Editing a nanobody against a bacterial nucleotidyltransferase domain

This site posed a problem of mixed chemistry: exposed phenylalanines and isoleucines lay beside a cluster of aspartates, with lysines around the rim. A binder had to cover nonpolar surface without burying unpartnered charges. The target was a polymerase beta nucleotidyltransferase domain-containing protein from Candidatus Atribacteria bacterium RBG_16_35_8.

Target sequence: MKATAVYKKREEEILDKIVSLLKEDIKPNRILLFGSRAVGKYNPGSDFDIAVDGKKIDVRRMRELKEKLEEVLGLHKVDIIFLESVDKEFENIILRRGKILYERCT

Starting nanobody: EVQLVESGGGLVQTGGSLRLSCTASGSLSSLISIGWYRQVPGTQYELVAGILKRDIISYEDSVKGRFTISRDNAKNTLYLQMNSLKPEDTGMYYCAGYGRDEPDKSWGQGTQVTVSS

Folding the sequences together gives this model.
Amino acid sequence: MKATAVYKKREEEILDKIVSLLKEDIKPNRILLFGSRAVGKYNPGSDFDIAVDGKKIDVRRMRELKEKLEEVLGLHKVDIIFLESVDKEFENIILRRGKILYERCT
Amino acid sequence: EVQLVESGGGLVQTGGSLRLSCTASGSLSSLISIGWYRQVPGTQYELVAGILKRDIISYEDSVKGRFTISRDNAKNTLYLQMNSLKPEDTGMYYCAGYGRDEPDKSWGQGTQVTVSS
């Protein structure tokens, strides 16, 4: 197994865990990966930059969600933003260059 | 919550330059997004220039090539270099951003930029 394939498998496992937790806690319409990982300009230590198309949650719930994520992510860091909270210009960049991880079918 | 304080506004002639500064009470690196917004009287806030994460930069079309956003994390300061100023650039300029755990923006108090004919 090549080192690239092992790294990709690990990344996919982490992303699956992130998606599962976000679906449960936020019930979003979409979840996207953006930033360096989405465009392939990253290293193993790069953050997981996640954008959520869904109703934003309050600070307390966000902190609880981040604690759950930290238990799953080990040493990796995740940043979560809500598309409704970012400027339209950045939303457009994320939608154009990001990678859809989850989209609600209904 | 990060507190943001703007400075560097003033009165300048058309074609002139200004450099705005925004100093953060906490670490700028704790912010996922930070940028400069302006409000022209009778209008809503518009993003003039912004940085998402480390290096995703956006400029309003009317300022591209004239304005440059930058930051100095060691000084906890965001800058907006404004060159070739025009009267339509007149307005109150705000520094604003949000952190990793904060879904809402924190806003500075603003600094006035007035460009005379």

All structures and effects on binding were computed, and none was measured. Each variant was built on, and compared with, the best design so far, called the template. Numbering is sequential along each chain rather than by an antibody scheme, and residues are the nanobody's unless marked as the target's.

1. The first variant was I32→Y/G50→F. I32 in CDR1 rested against target D79 and I81, while G50 in CDR2 grazed target F90. Predicted affinity was far lower, and no reliable binding pose emerged. Two added rings may have crowded the interface.

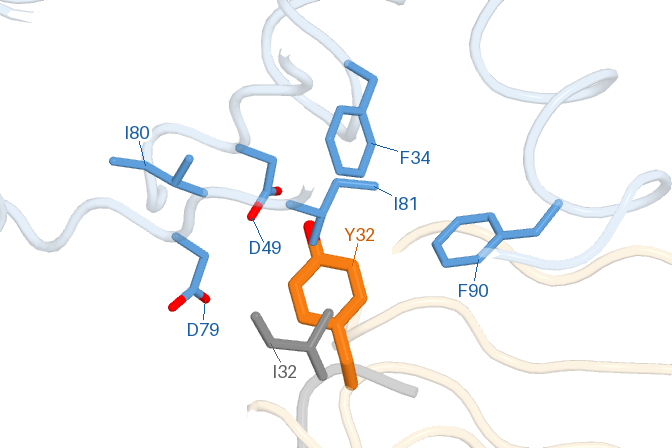
I32→Y near target F34, D79 and I81, with the old side chain gray, the new one orange and target residues blue. Throughout, dashed lines are the polar contacts of just the one model drawn; the text counts only contacts that most of the models share.

2. L52→I/P103→D changed a CDR2 leucine nestled against target F34, F90 and I94, and a CDR3 proline with a backbone hydrogen bond to target S85. The variant underperformed badly in silico, leaving its placement uncertain. Earlier branching at 52 or a looser CDR3 could have been responsible.

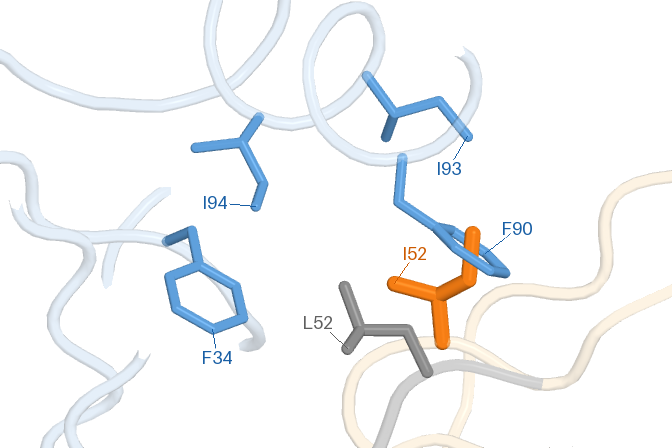
L52→I, overlaid on the template's pose, with target F34, F90, I93 and I94.

3. G50→P/L52→F replaced two residues facing target F90, the leucine also meeting target F34 and I94. Predicted affinity was much lower, with no dependable pose. Proline may have distorted the backbone, or the new ring may have fitted poorly.

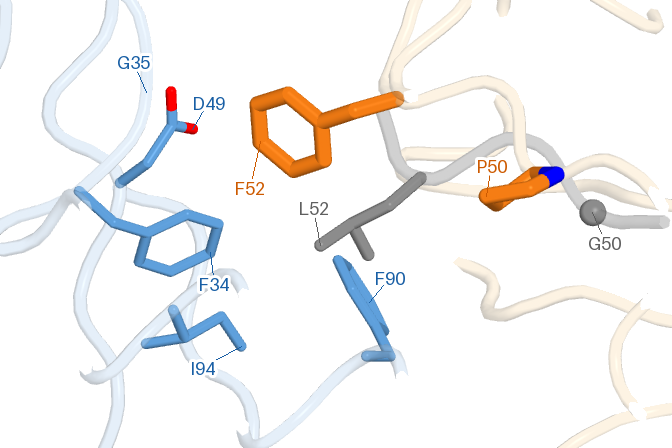
G50→P/L52→F beside target F34, F90 and I94.

4. In S58→E/D104→N, the CDR2 serine had lain against target F90 and the CDR3 aspartate had formed a salt bridge with target K56. This pair fell far below the template in silico and could not be placed with confidence. Glutamate might have been repelled by target E89, while asparagine lacked the charge for the bridge.

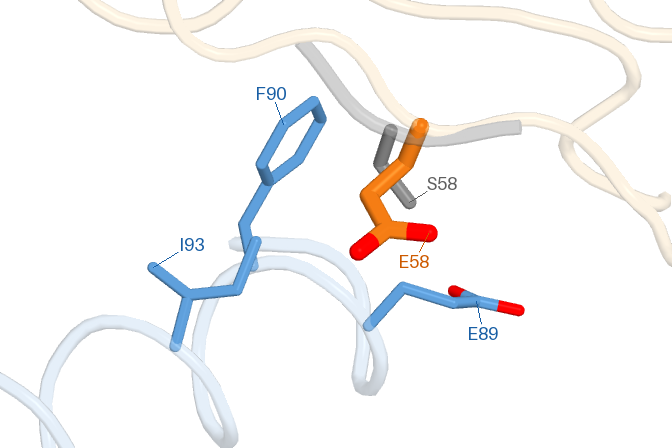
S58→E with target E89, F90 and I93.

5. G50→I/R100→I altered the glycine skimming target F90 and the CDR3 arginine paired with target D79. The result was far lower predicted affinity and an unresolved pose. Added bulk and a lost positive charge were both plausible causes.

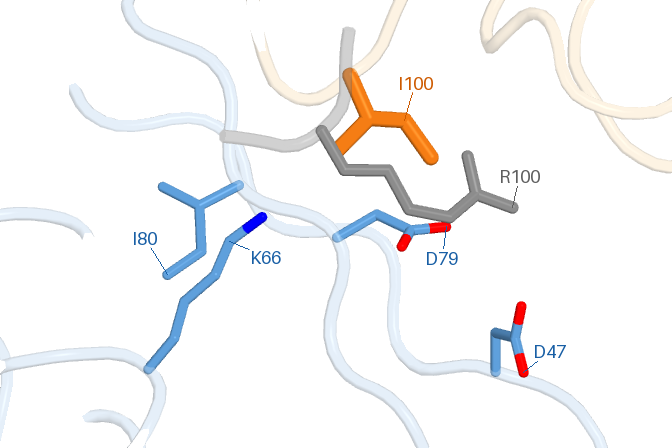
R100→I near target D47, K66 and D79.

6. Next came I32→H/P103→L, at the contacts with target D79 and I81 and the backbone bond to target S85. It underperformed by a wide margin in silico. No trustworthy complex was available to explain why, though histidine is a poor substitute for a nonpolar packing group.

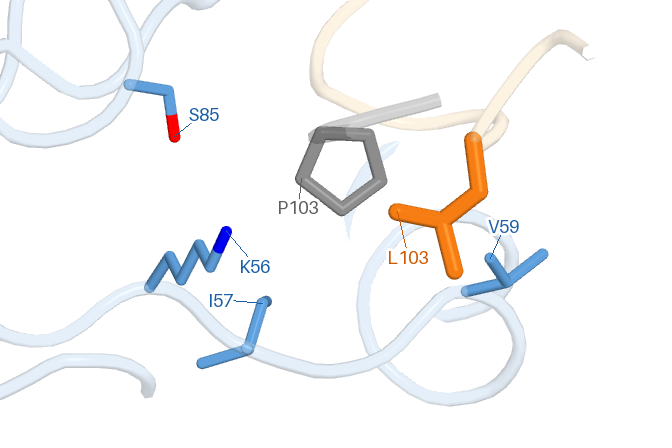
P103→L, overlaid on the template's pose, near target K56, V59 and S85.

7. L52→K/R100→Q exchanged the leucine on target F34, F90 and I94 and the arginine bridging to target D79. Predicted affinity was again much lower, without a credible pose. The pair probably put charge against nonpolar surface while removing it from an acidic one.

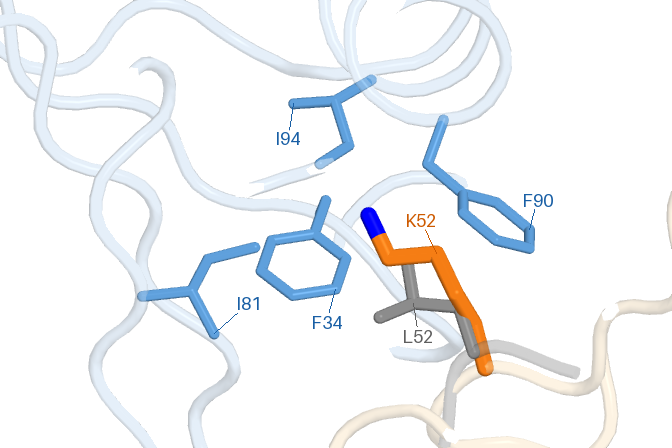
L52→K, overlaid on the template's pose, among target F34, I81, F90 and I94.

8. I56→H/S58→N edited two CDR2 residues touching target F90, with I56 also reaching target I93. The variant underperformed in silico. H56 kept only target I93, and N58 turned to target E89. Y98 and P103 gained contacts with target S85 and V59, respectively, but these apparently did not offset the reduced cover over target F90.

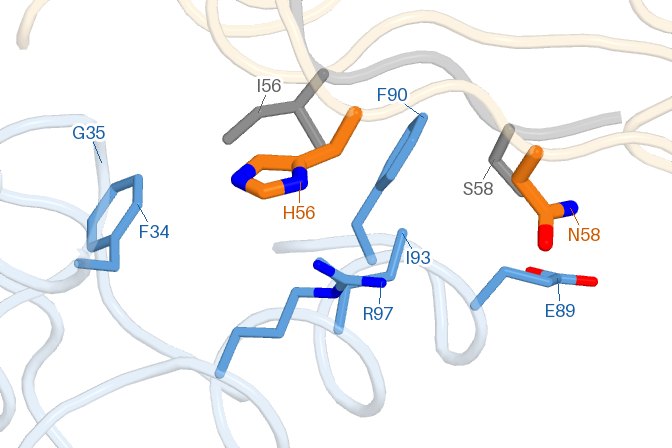
I56→H/S58→N near target E89, F90 and I93.

9. G50→W/I51→T changed neighbors that each only brushed target F90. Predicted affinity was far lower, and the binding mode was left undefined. Every variant that had replaced G50 had now lost its pose, suggesting little room there.

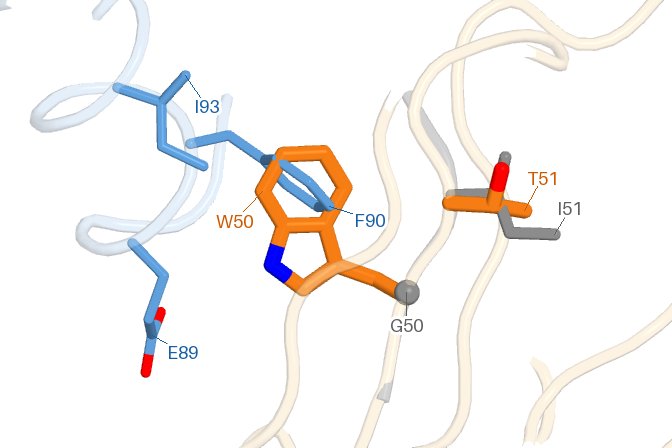
G50→W/I51→T, overlaid on the template's pose, with target E89, F90 and I93.

10. R54→P/S58→T replaced a CDR2 arginine with no steady partner and the serine against target F90. This variant outperformed the template in silico and replaced it. P54 settled against target G35 and S36, and T58 met target I93. I32, S33 and L52 gained target F34, F90 and I93, respectively, although I56 left target F90. Proline may have steadied the loop while threonine added nonpolar surface, but their contributions were not separated.

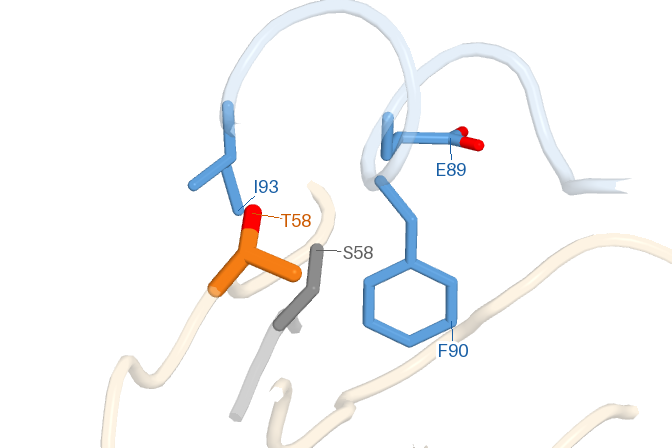
S58→T beside target E89, F90 and I93.

11. L52→F/R100→G was made where leucine touched target F90, I93 and I94, and arginine bridged to target D47 and D79 despite the like charge of target K77. Predicted affinity was lower. F52 no longer reached target I94, and G100 offered only a backbone hydrogen bond to target K66. The lost bridges and altered packing probably outweighed new contacts elsewhere. Because F52 allowed a pose here, G50→P became the stronger suspect in variant 3.

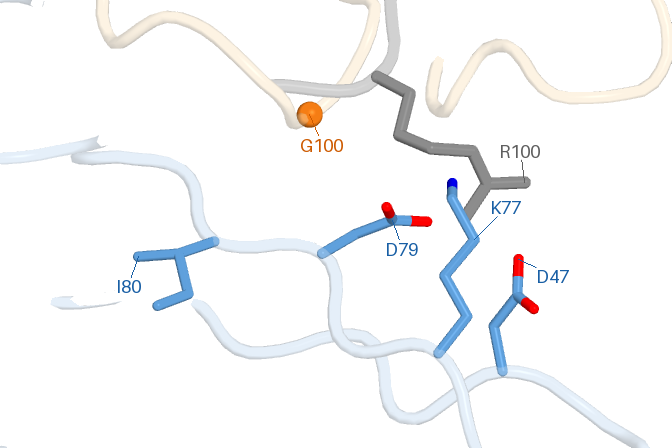
R100→G with target D47, K77 and D79.

12. I51→N/K53→M changed the isoleucine at the edge of target F90 and a CDR2 lysine forming salt bridges with target D47, D49 and D79. In silico, it underperformed heavily. N51 remained marginal, M53 merely grazed target F34, and the gains at I32, S33 and L52 disappeared. Leaving the aspartate cluster without its lysine was the likeliest cause.

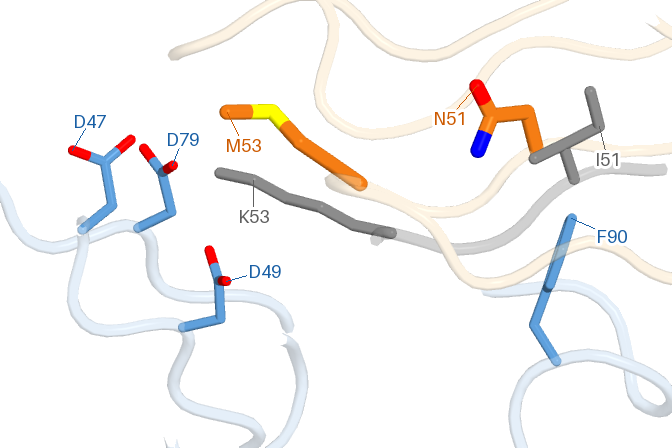
I51→N/K53→M near target D47, D49, D79 and F90.

13. S33→T/I56→L involved a CDR1 serine against target F90 and the isoleucine against target I93. Predicted affinity was higher, and both edits entered the template. T33 kept its partner, L56 reached target R97 as well as I93, and T58 picked up target F90, while Y98 lost target S85. Together, these small changes seemed to fit the target helix more closely.

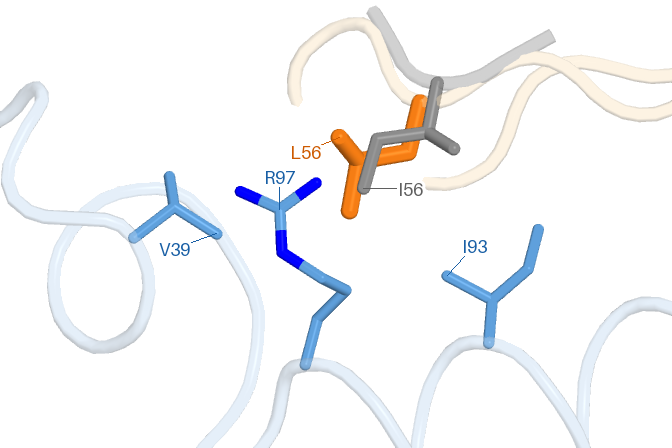
I56→L with target V39, I93 and R97.

14. T33→S/G50→S altered two residues facing target F90, the threonine closely and the glycine faintly. The variant had far lower predicted affinity and no convincing pose. Since earlier templates had accommodated S33, suspicion fell on position 50, where even serine seemed unwelcome.

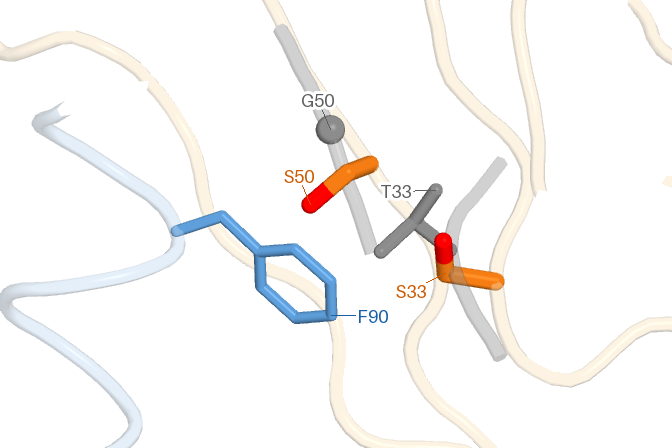
T33→S/G50→S beside target F90.

15. L28→I/E102→M changed a CDR1 and a CDR3 residue, neither in steady contact with the target. It outperformed in silico and became the template. Neither new side chain found a lasting partner, and D104 lost its bridge to target K56, so the contacts did not explain the gain.

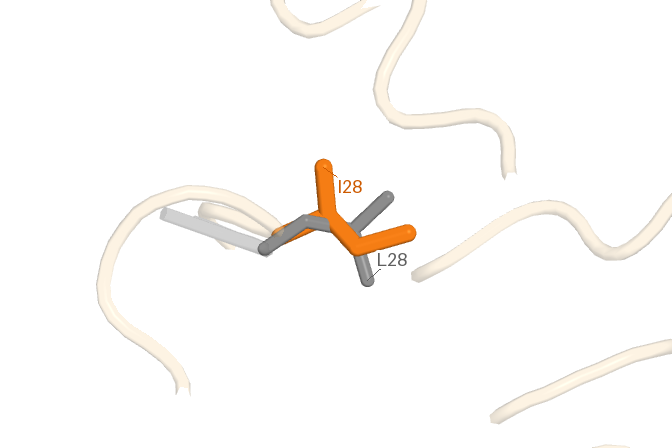
L28→I, with no target residue close enough to draw.

16. K53→R/P54→G replaced the lysine paired with target D47, D49 and D79 and the proline against target G35, S36 and V39. Predicted affinity came out lower. R53 preserved the bridges, but G54 only skimmed the proline's partners. L56 gained target V39, while R100 lost its bridge to target D47. Losing proline's packing and rigidity was a plausible cause, though the bulkier arginine could have contributed.

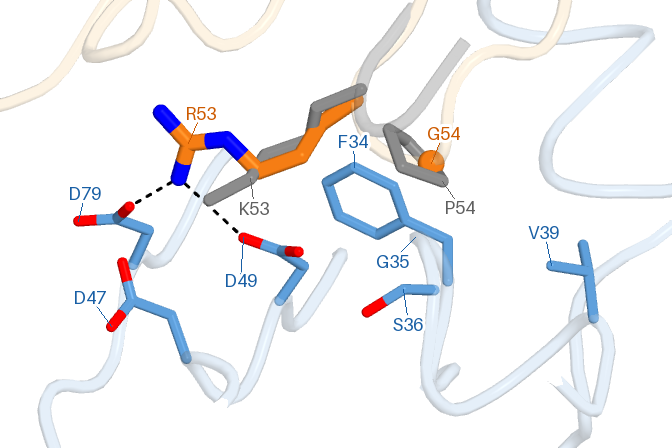
K53→R/P54→G with target G35, S36, V39, D47, D49 and D79.

17. T33→V/P103→E edited the threonine on target F90 and the proline, by then only lightly touching target K56 and V59. The variant underperformed sharply in silico. V33 retained target F90, E103 found no steady partner, and R100 no longer rested against target K77. These modest shifts hardly explained the drop, but every variant replacing P103 had fared badly, hinting that it shaped CDR3.

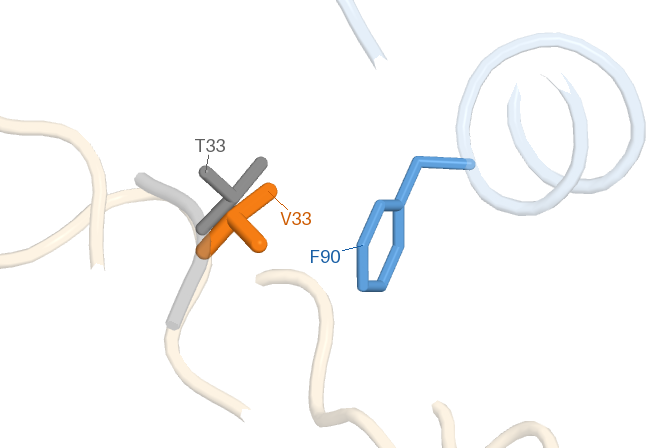
T33→V beside target F90.

The best design was variant 15, carrying L28→I/S33→T/R54→P/I56→L/S58→T/E102→M. Its predicted affinity was far higher than that of the starting nanobody, and its interface was modelled with confidence.

Final nanobody: EVQLVESGGGLVQTGGSLRLSCTASGSISSLITIGWYRQVPGTQYELVAGILKPDLITYEDSVKGRFTISRDNAKNTLYLQMNSLKPEDTGMYYCAGYGRDMPDKSWGQGTQVTVSS

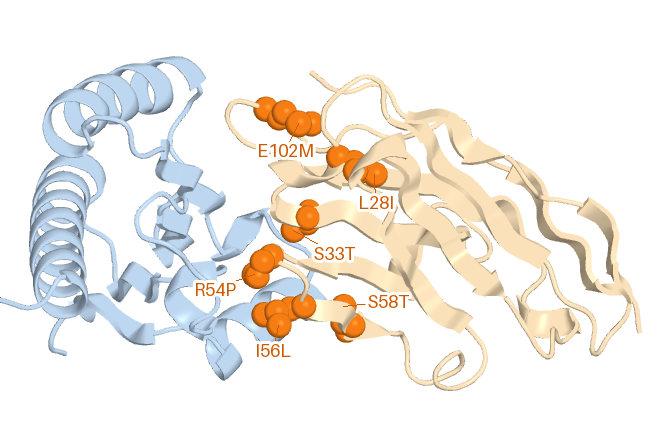
The final complex, with the target pale blue, the nanobody pale orange and side chains that differ from the start as orange spheres.

The predictions favored close nonpolar cover over target F34, I81, F90, I93 and I94, supplied mainly by I32, framework L47, L52 and L56, with small threonines at 33 and 58. They also favored positive side chains at 53 and 100 for the cluster of target D47, D49 and D79, and proline at 54 against target G35, S36 and V39. At the rim, D55 and D101 paired with target K41 and K66, while Y37 and K105 engaged target D87, although none of these four was varied.

Because edits always came in pairs, preferences at single positions remained inferences. The predictions argued against replacing G50 or P103, neutralizing K53 or R100, changing the shape or charge of L52, and placing histidine at 32 or 56 or a larger polar side chain at 58.